The target was uL24, a protein of the large ribosomal subunit of Gluconobacter oxydans. The site was a surface of beta strands and adjoining loops, where exposed hydrophobic side chains sat among several arginines and lysines.

Target sequence: MAARIKKGDQVLVLSGKSRGVRGEVLAVMPKAEKAVVRGVAVAKRHTKPNRMGGEGGIIEREMPIHLSNLKLVDPKSGKPTRVGFRILEDGRKVRVAKATGEVIEG

Starting binder, a helical miniprotein of 77 residues: QPLPPAERARLRRRQRREYRRRKAAAEARGLGGADDEDFETLLNFYLNRIPDPAEFADYMDFVLDDYFADILRRARQ

The predicted pose of the binder on its target:
Amino acid sequence: MAARIKKGDQVLVLSGKSRGVRGEVLAVMPKAEKAVVRGVAVAKRHTKPNRMGGEGGIIEREMPIHLSNLKLVDPKSGKPTRVGFRILEDGRKVRVAKATGEVIEG
Amino acid sequence: QPLPPAERARLRRRQRREYRRRKAAAEARGLGGADDEDFETLLNFYLNRIPDPAEFADYMDFVLDDYFADILRRARQ
Repeated sequence: MAARIKKGDQVLVLSGKSRGVRGEVLAVMPKAEKAVVRGVAVAKRHTKPNRMGGEGGIIEREMPIHLSNLKLVDPKSGKPTRVGFRILEDGRKVRVAKATGEVIEG
Repeated sequence: QPLPPAERARLRRRQRREYRRRKAAAEARGLGGADDEDFETLLNFYLNRIPDPAEFADYMDFVLDDYFADILRRARQ
């Protein structure tokens, strides 16, 4: 199945605490249907001092978010868009922005 | 600054062992859905972003727990 959202895409978050935030896709887990998006779903954790024998620390990193919470931002128009697919004459399947019909490079 | 390659390999081996343990436990309970390529994507993402090995290991425990909790949640749908 062709991927609608790929590493490097700009996306808009549709729901949750990060609703309305835009960010770059940093990683995609296709089978889990999740992606890691820069600045989105950042979890704050205290590391366990007893486990390490020393003082704990604070770490903040993006957690995976389900792809259903994301919408592609068309790099050409800057607007969120649904993704369609077009088969080129050479047989390659490419992503297109449904709002404009333009090919999404990548 | 990235860790030396040998240390990165050691950290990967430890996390792969942790993943396999959880995957085997889930499969013993009749739960499929864990994907090795998705795990490797998660592993490499966090290894490249968390420079301290101890903090990396602690965060990966949280990430793996979330990953397998999602598998259980999906199986209940």

All structures and binding outcomes here were computed, and none was measured. Each mutant was compared with the baseline, meaning the best design up to that point. Residues belong to the binder unless labelled as the target's.

## Mutant 1: T41R

Carrying T41R, the binder was predicted to attach about as firmly as before, so the baseline stayed. T41, in helix 2, had rested against target M29. The binder now took a different pose, with the arginine against target T47, and this arrangement offered no apparent advantage.

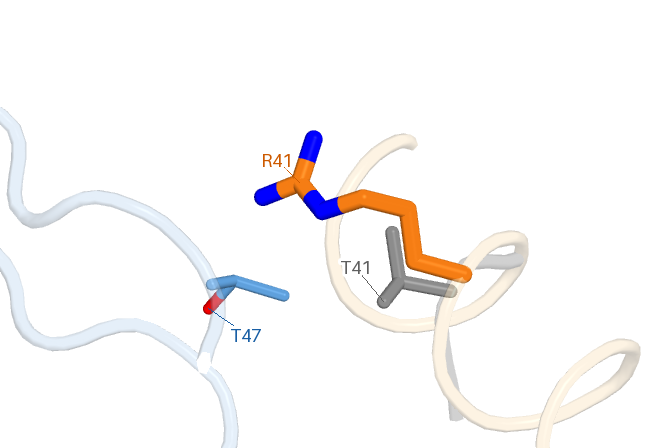
T41R with the old binder laid onto the new pose, showing the old side chain in gray, the new one in orange and target T47 in blue. The close-ups each come from a single predicted structure, whose polar contacts are dashed; the description keeps to bonds found in a majority of the models.

## Mutant 2: F45M

Given F45M, the model expected greatly improved binding, and this became the baseline. The phenylalanine in helix 2 had lain against target L26 and V36. Methionine kept target V36 and reached target A27, while nearby R49 picked up target L26 and a salt bridge to target E62.

A flexible hydrophobic chain may have fitted this strand surface better than a rigid ring, leaving room for R49. The gain came even though R49 neared the positive target R38, T41 left target M29, and Y46 stopped packing against target R61.

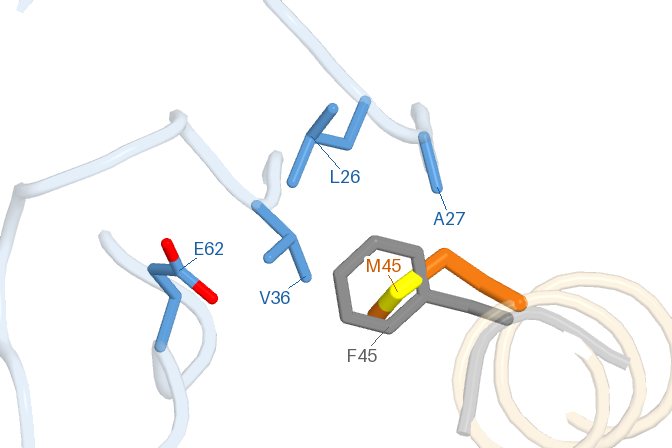
F45M with target L26, A27, V36 and E62.

## Mutant 3: Y59E

The predicted effect of Y59E was much weaker binding, and it was dropped. Y59, in helix 3, had covered target R45, I59, R61 and M63 and hydrogen-bonded to the backbone of target A43 and R61. Glutamate still touched target R61 and formed a salt bridge with target R45. That charge pair apparently could not replace the lost hydrophobic packing and backbone bonds.

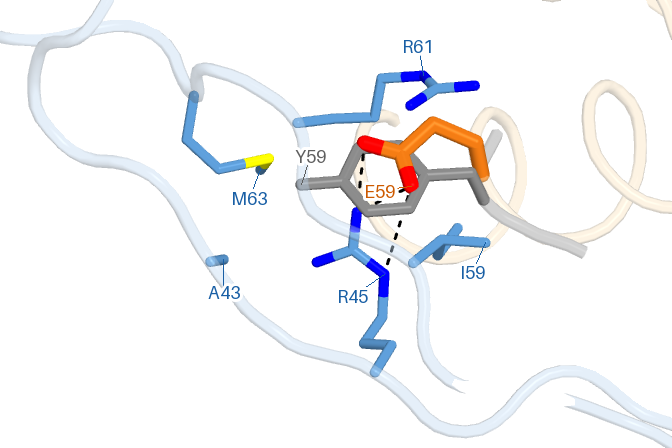
Y59E with target A43, R45, I59, R61 and M63.

## Mutant 4: L42Y, I50E, R74H

The computed outcome for L42Y, I50E and R74H was a large loss against the baseline, which stood. L42 in helix 2 had contacted target M29, I50 in the following loop had contacted target I59 and R61, and R74 in helix 3 had only grazed target A32.

The mutant could not be placed reliably, so its contacts were unknown. Crowding at position 42 or a charge replacing hydrophobic packing at 50 were plausible causes, but neither was isolated.

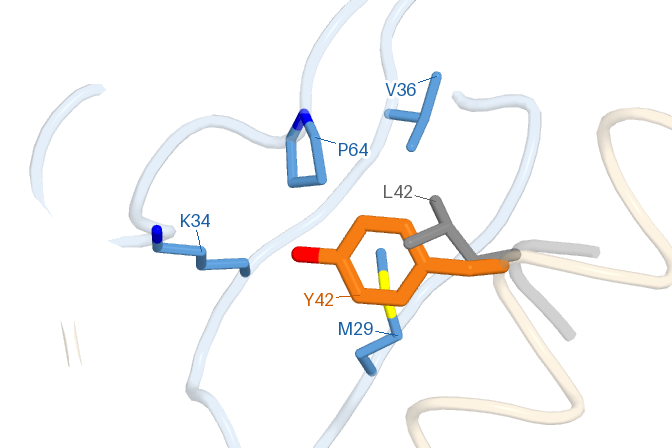
L42Y with target M29, K34, V36 and P64.

## Mutant 5: R49N

The R49N variant was predicted to bind about as well as the baseline and was not kept. R49 had packed against target L26, paired with target E62 and hydrogen-bonded through its own backbone to target R61. Asparagine merely brushed target R61. Relief of repulsion from target R38 may have offset the losses, or those contacts may have been worth less than they looked.

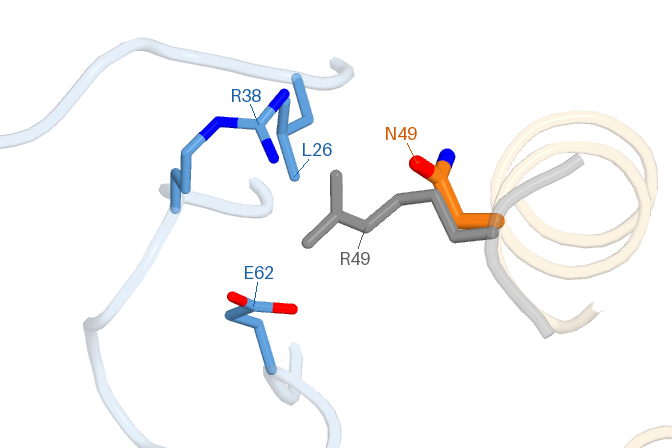
R49N with target L26, R38 and E62.

## Mutant 6: D38W, Y46K

Carrying D38W and Y46K, the binder was expected to attach far less firmly, and both were discarded. In helix 2, D38 had sat against target M29 and K31 and hydrogen-bonded to the backbone of target K31 and A32. Y46 had bonded to the backbone of target E62.

No dependable pose emerged. Bonds to a backbone demand precise reach and geometry, which both replacements could have disrupted.

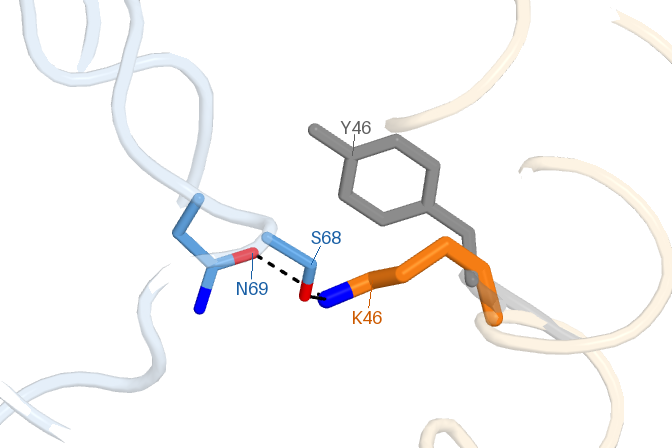
Y46K with target S68 and N69, the old binder laid onto the new pose.

## Mutant 7: D38I, E55M

Given D38I and E55M, the model expected sharply diminished binding, so the baseline held. The binder's placement was again uncertain. An isoleucine side chain could not reproduce the hydrogen bonds from D38 to the target backbone, whereas E55, in helix 3, had only skimmed target T47 and I59. That made D38I the likelier cause, though it was not tested alone.

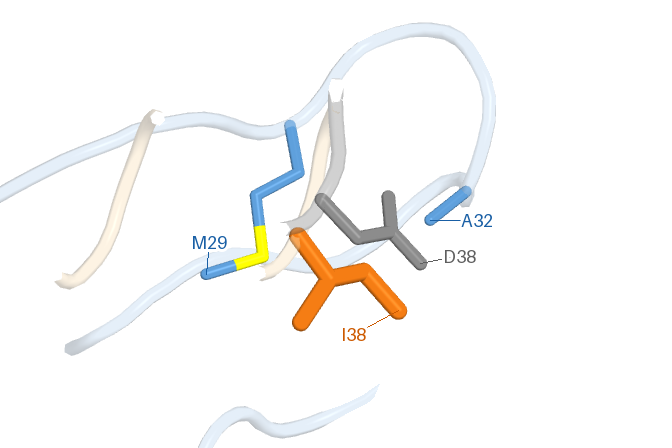
D38I with target M29 and A32, the old binder laid onto the new pose.

## Mutant 8: Q15I, Y59M, D66Q

The predicted effect of Q15I, Y59M and D66Q was stronger binding, and all three entered the baseline. Position 15, in helix 1, made no lasting target contact before or after, and position 66, in helix 3, stayed against target M63. M59 kept the packing against target R61 and M63 but gave up the tyrosine's other contacts, while R49 came near the like charge of target R61.

These contacts did not explain the gain, and no single mutation could be credited.

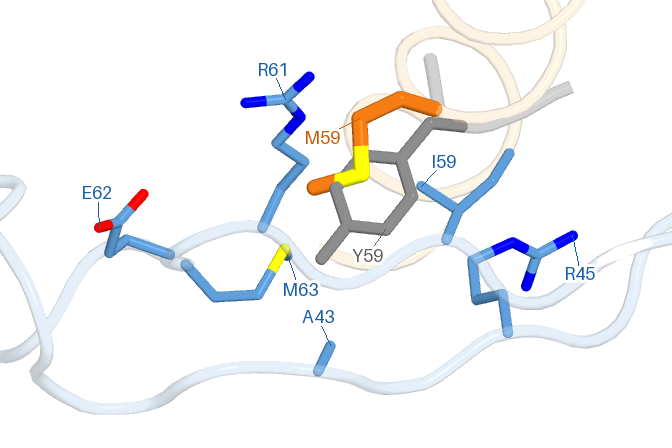
Y59M with target A43, R45, I59, R61, E62 and M63.

## Mutant 9: Y46M, I50Q

Relative to the baseline, the modelled outcome for Y46M and I50Q was a heavy loss, and neither was kept. M46 leaned on target R61 but lacked the tyrosine's hydrogen bond to the backbone of target E62. Q50 lost the isoleucine's hold on target R61.

Elsewhere, L42 left target M29 and E55 lost a salt bridge to target R61. New contacts from D58 and M59 apparently did not compensate.

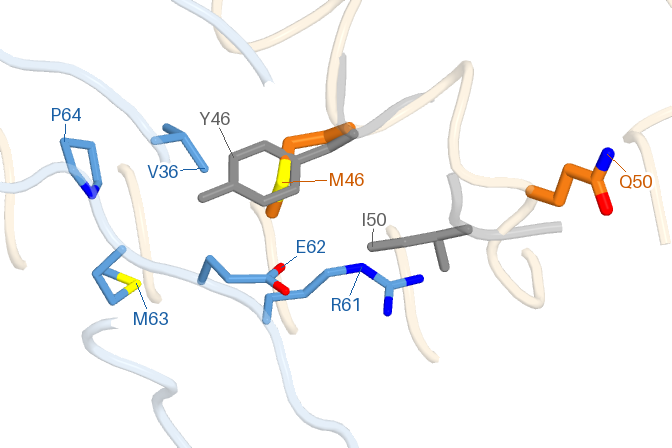
Y46M and I50Q with target V36, R61, E62, M63 and P64.

## Mutant 10: D35W, E55Y

The variant with D35W and E55Y was predicted to bind far less avidly than the baseline and was set aside. D35, in the loop before helix 2, had touched target K31, but tryptophan found no steady partner. Binder E55 had packed against target I59 and paired with target R61. Tyrosine instead lay against the target's own E55 and bonded to its backbone.

Removing two acidic residues beside basic target side chains probably cost favorable electrostatics, though their shares could not be separated.

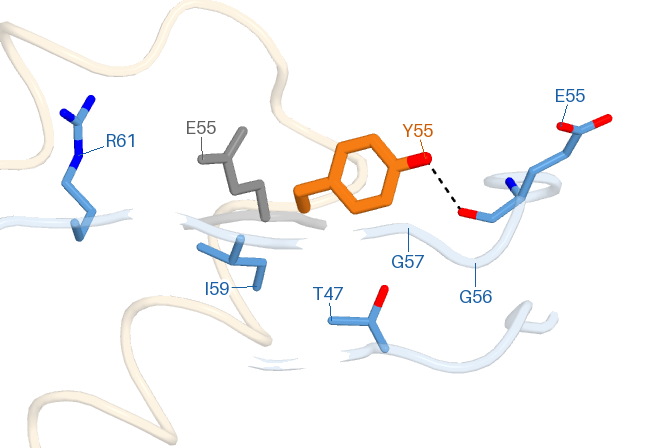
Binder E55Y with target T47, E55, G56, G57, I59 and R61.

## Mutant 11: F62E

Carrying F62E, the binder was predicted to attach with roughly equal firmness, leaving the baseline unchanged. F62, in helix 3, had contacted target A43, R45 and M63. Glutamate retained the latter two and added a salt bridge to target R45. Unlike Y59E, this swap preserved most of the packing and sacrificed no hydrogen bond, which may be why it was tolerated.

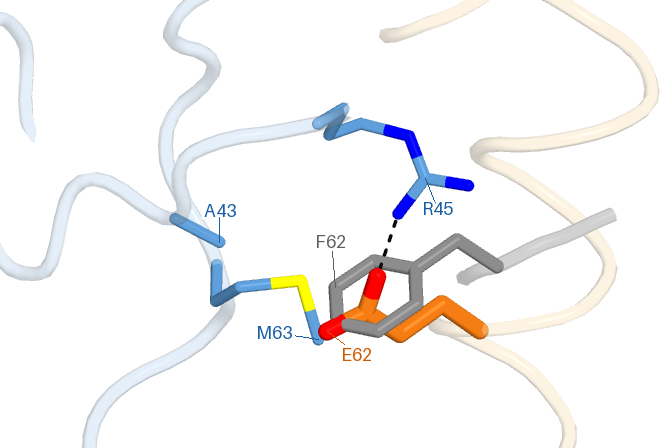
F62E with target A43, R45 and M63.

## Mutant 12: A57L, F62L

Given A57L and F62L, the model expected improved binding, and the pair joined the baseline. A57, in helix 3, had made no steady contact, but leucine reached the target loop at M52, G53 and G54. L62 kept target R45 and exchanged target A43 and M63 for target T47 and I59.

Helix 1 also engaged, with R14 and I15 against target M52 and R14 bonding to its backbone. Extending the interface around this loop plausibly produced the gain, though neither mutation was tried separately.

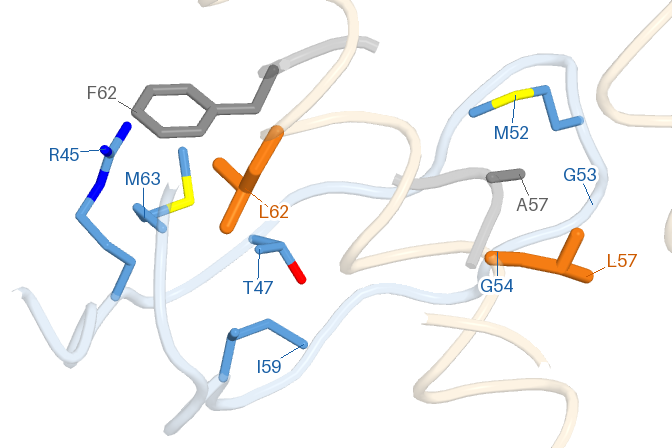
A57L and F62L with target R45, T47, M52, G53, G54, I59 and M63.

## Mutant 13: R21Q, D38S

The predicted effect of R21Q and D38S was slightly weaker binding, so both were dropped. R21, in helix 1, had lain against target R51 despite their like charges, and glutamine lost that contact. S38 still touched target M29 but no longer bonded to the backbone of target K31 and A32.

E18 also stopped packing against target R51, and R49 lost its pairing with target E62. A new salt bridge from E37 to target K31 may have cushioned the loss.

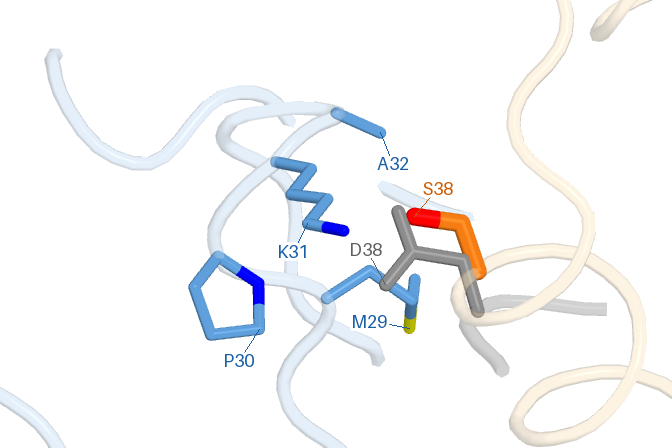
D38S with target M29, P30, K31 and A32.

## Mutant 14: Y46H

The computed outcome for Y46H was a large loss, and the baseline remained. Histidine packed against and hydrogen-bonded to target R61, but the bond to the backbone of target E62 disappeared. The pose shifted, and R14 and I15 came off target M52. This single mutation was the clearest evidence that Y46 mattered, probably because its longer aromatic side chain held a hydroxyl within reach of that backbone.

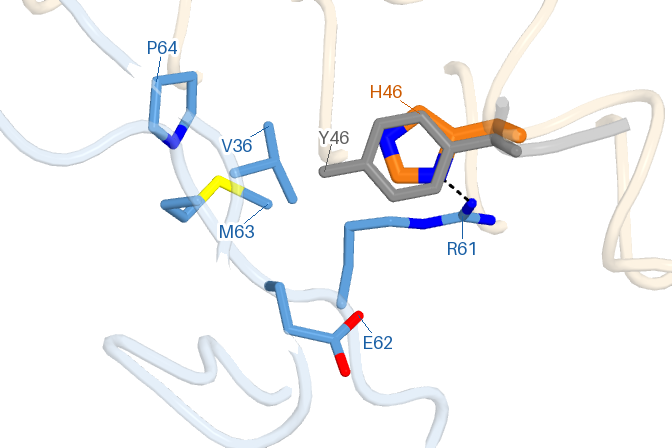
Y46H with target V36, R61, E62, M63 and P64.

## Mutant 15: R21Q, M59Q

The variant with R21Q and M59Q was expected to bind less avidly than the baseline and was not adopted. Q21 again lost target R51. Q59 kept target I59 and R61 and bonded to the backbone of target E62, but lost the methionine's contact with target M63. Helix 1 also loosened from target M52.

As with Y59E, the result suggested that polar contacts were a poor trade for covering target M63, although R21Q may have contributed.

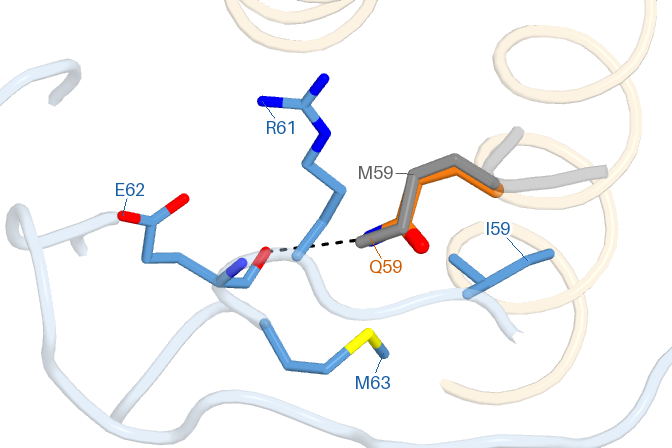
M59Q with target I59, R61, E62 and M63.

## What the predictions favored

The best design was mutant 12, carrying Q15I, F45M, A57L, Y59M, F62L and D66Q. It was predicted to bind far better than the start, with a confidently modelled interface.

Final sequence: QPLPPAERARLRRRIRREYRRRKAAAEARGLGGADDEDFETLLNMYLNRIPDPAEFLDMMDLVLDQYFADILRRARQ

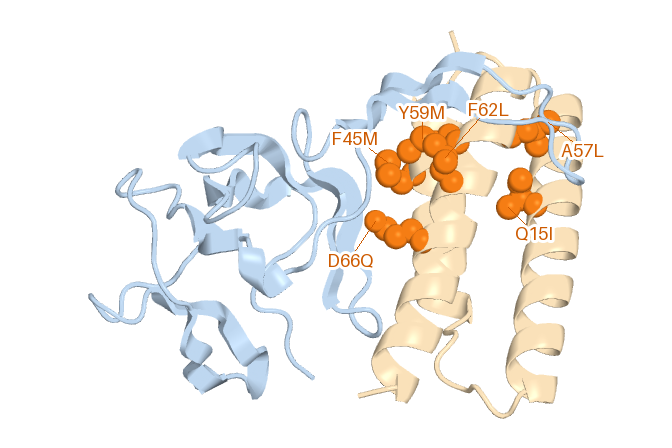
The final complex, with the target in pale blue, the binder in pale orange and the side chains that differ from the start as orange spheres.

On helix 2, the predictions most clearly favored flexible methionine at 45, against target L26, A27 and V36, and tyrosine at 46, bonded to the backbone of target E62. On helix 3, they favored methionine or tyrosine at 59, covering target R61 and M63. Combined mutations gave less direct support for leucines at 57 and 62, aliphatic residues at 42 and 50, aspartate at 38, and acidic residues at 35 and 55 beside target K31 and R61.

Positions 41, 49 and 62 each tolerated a very different side chain. The changes to avoid, by these predictions, were replacing Y46, putting glutamate or probably glutamine at 59, and, more tentatively, placing bulky hydrophobic residues at 38 or polar ones at 50.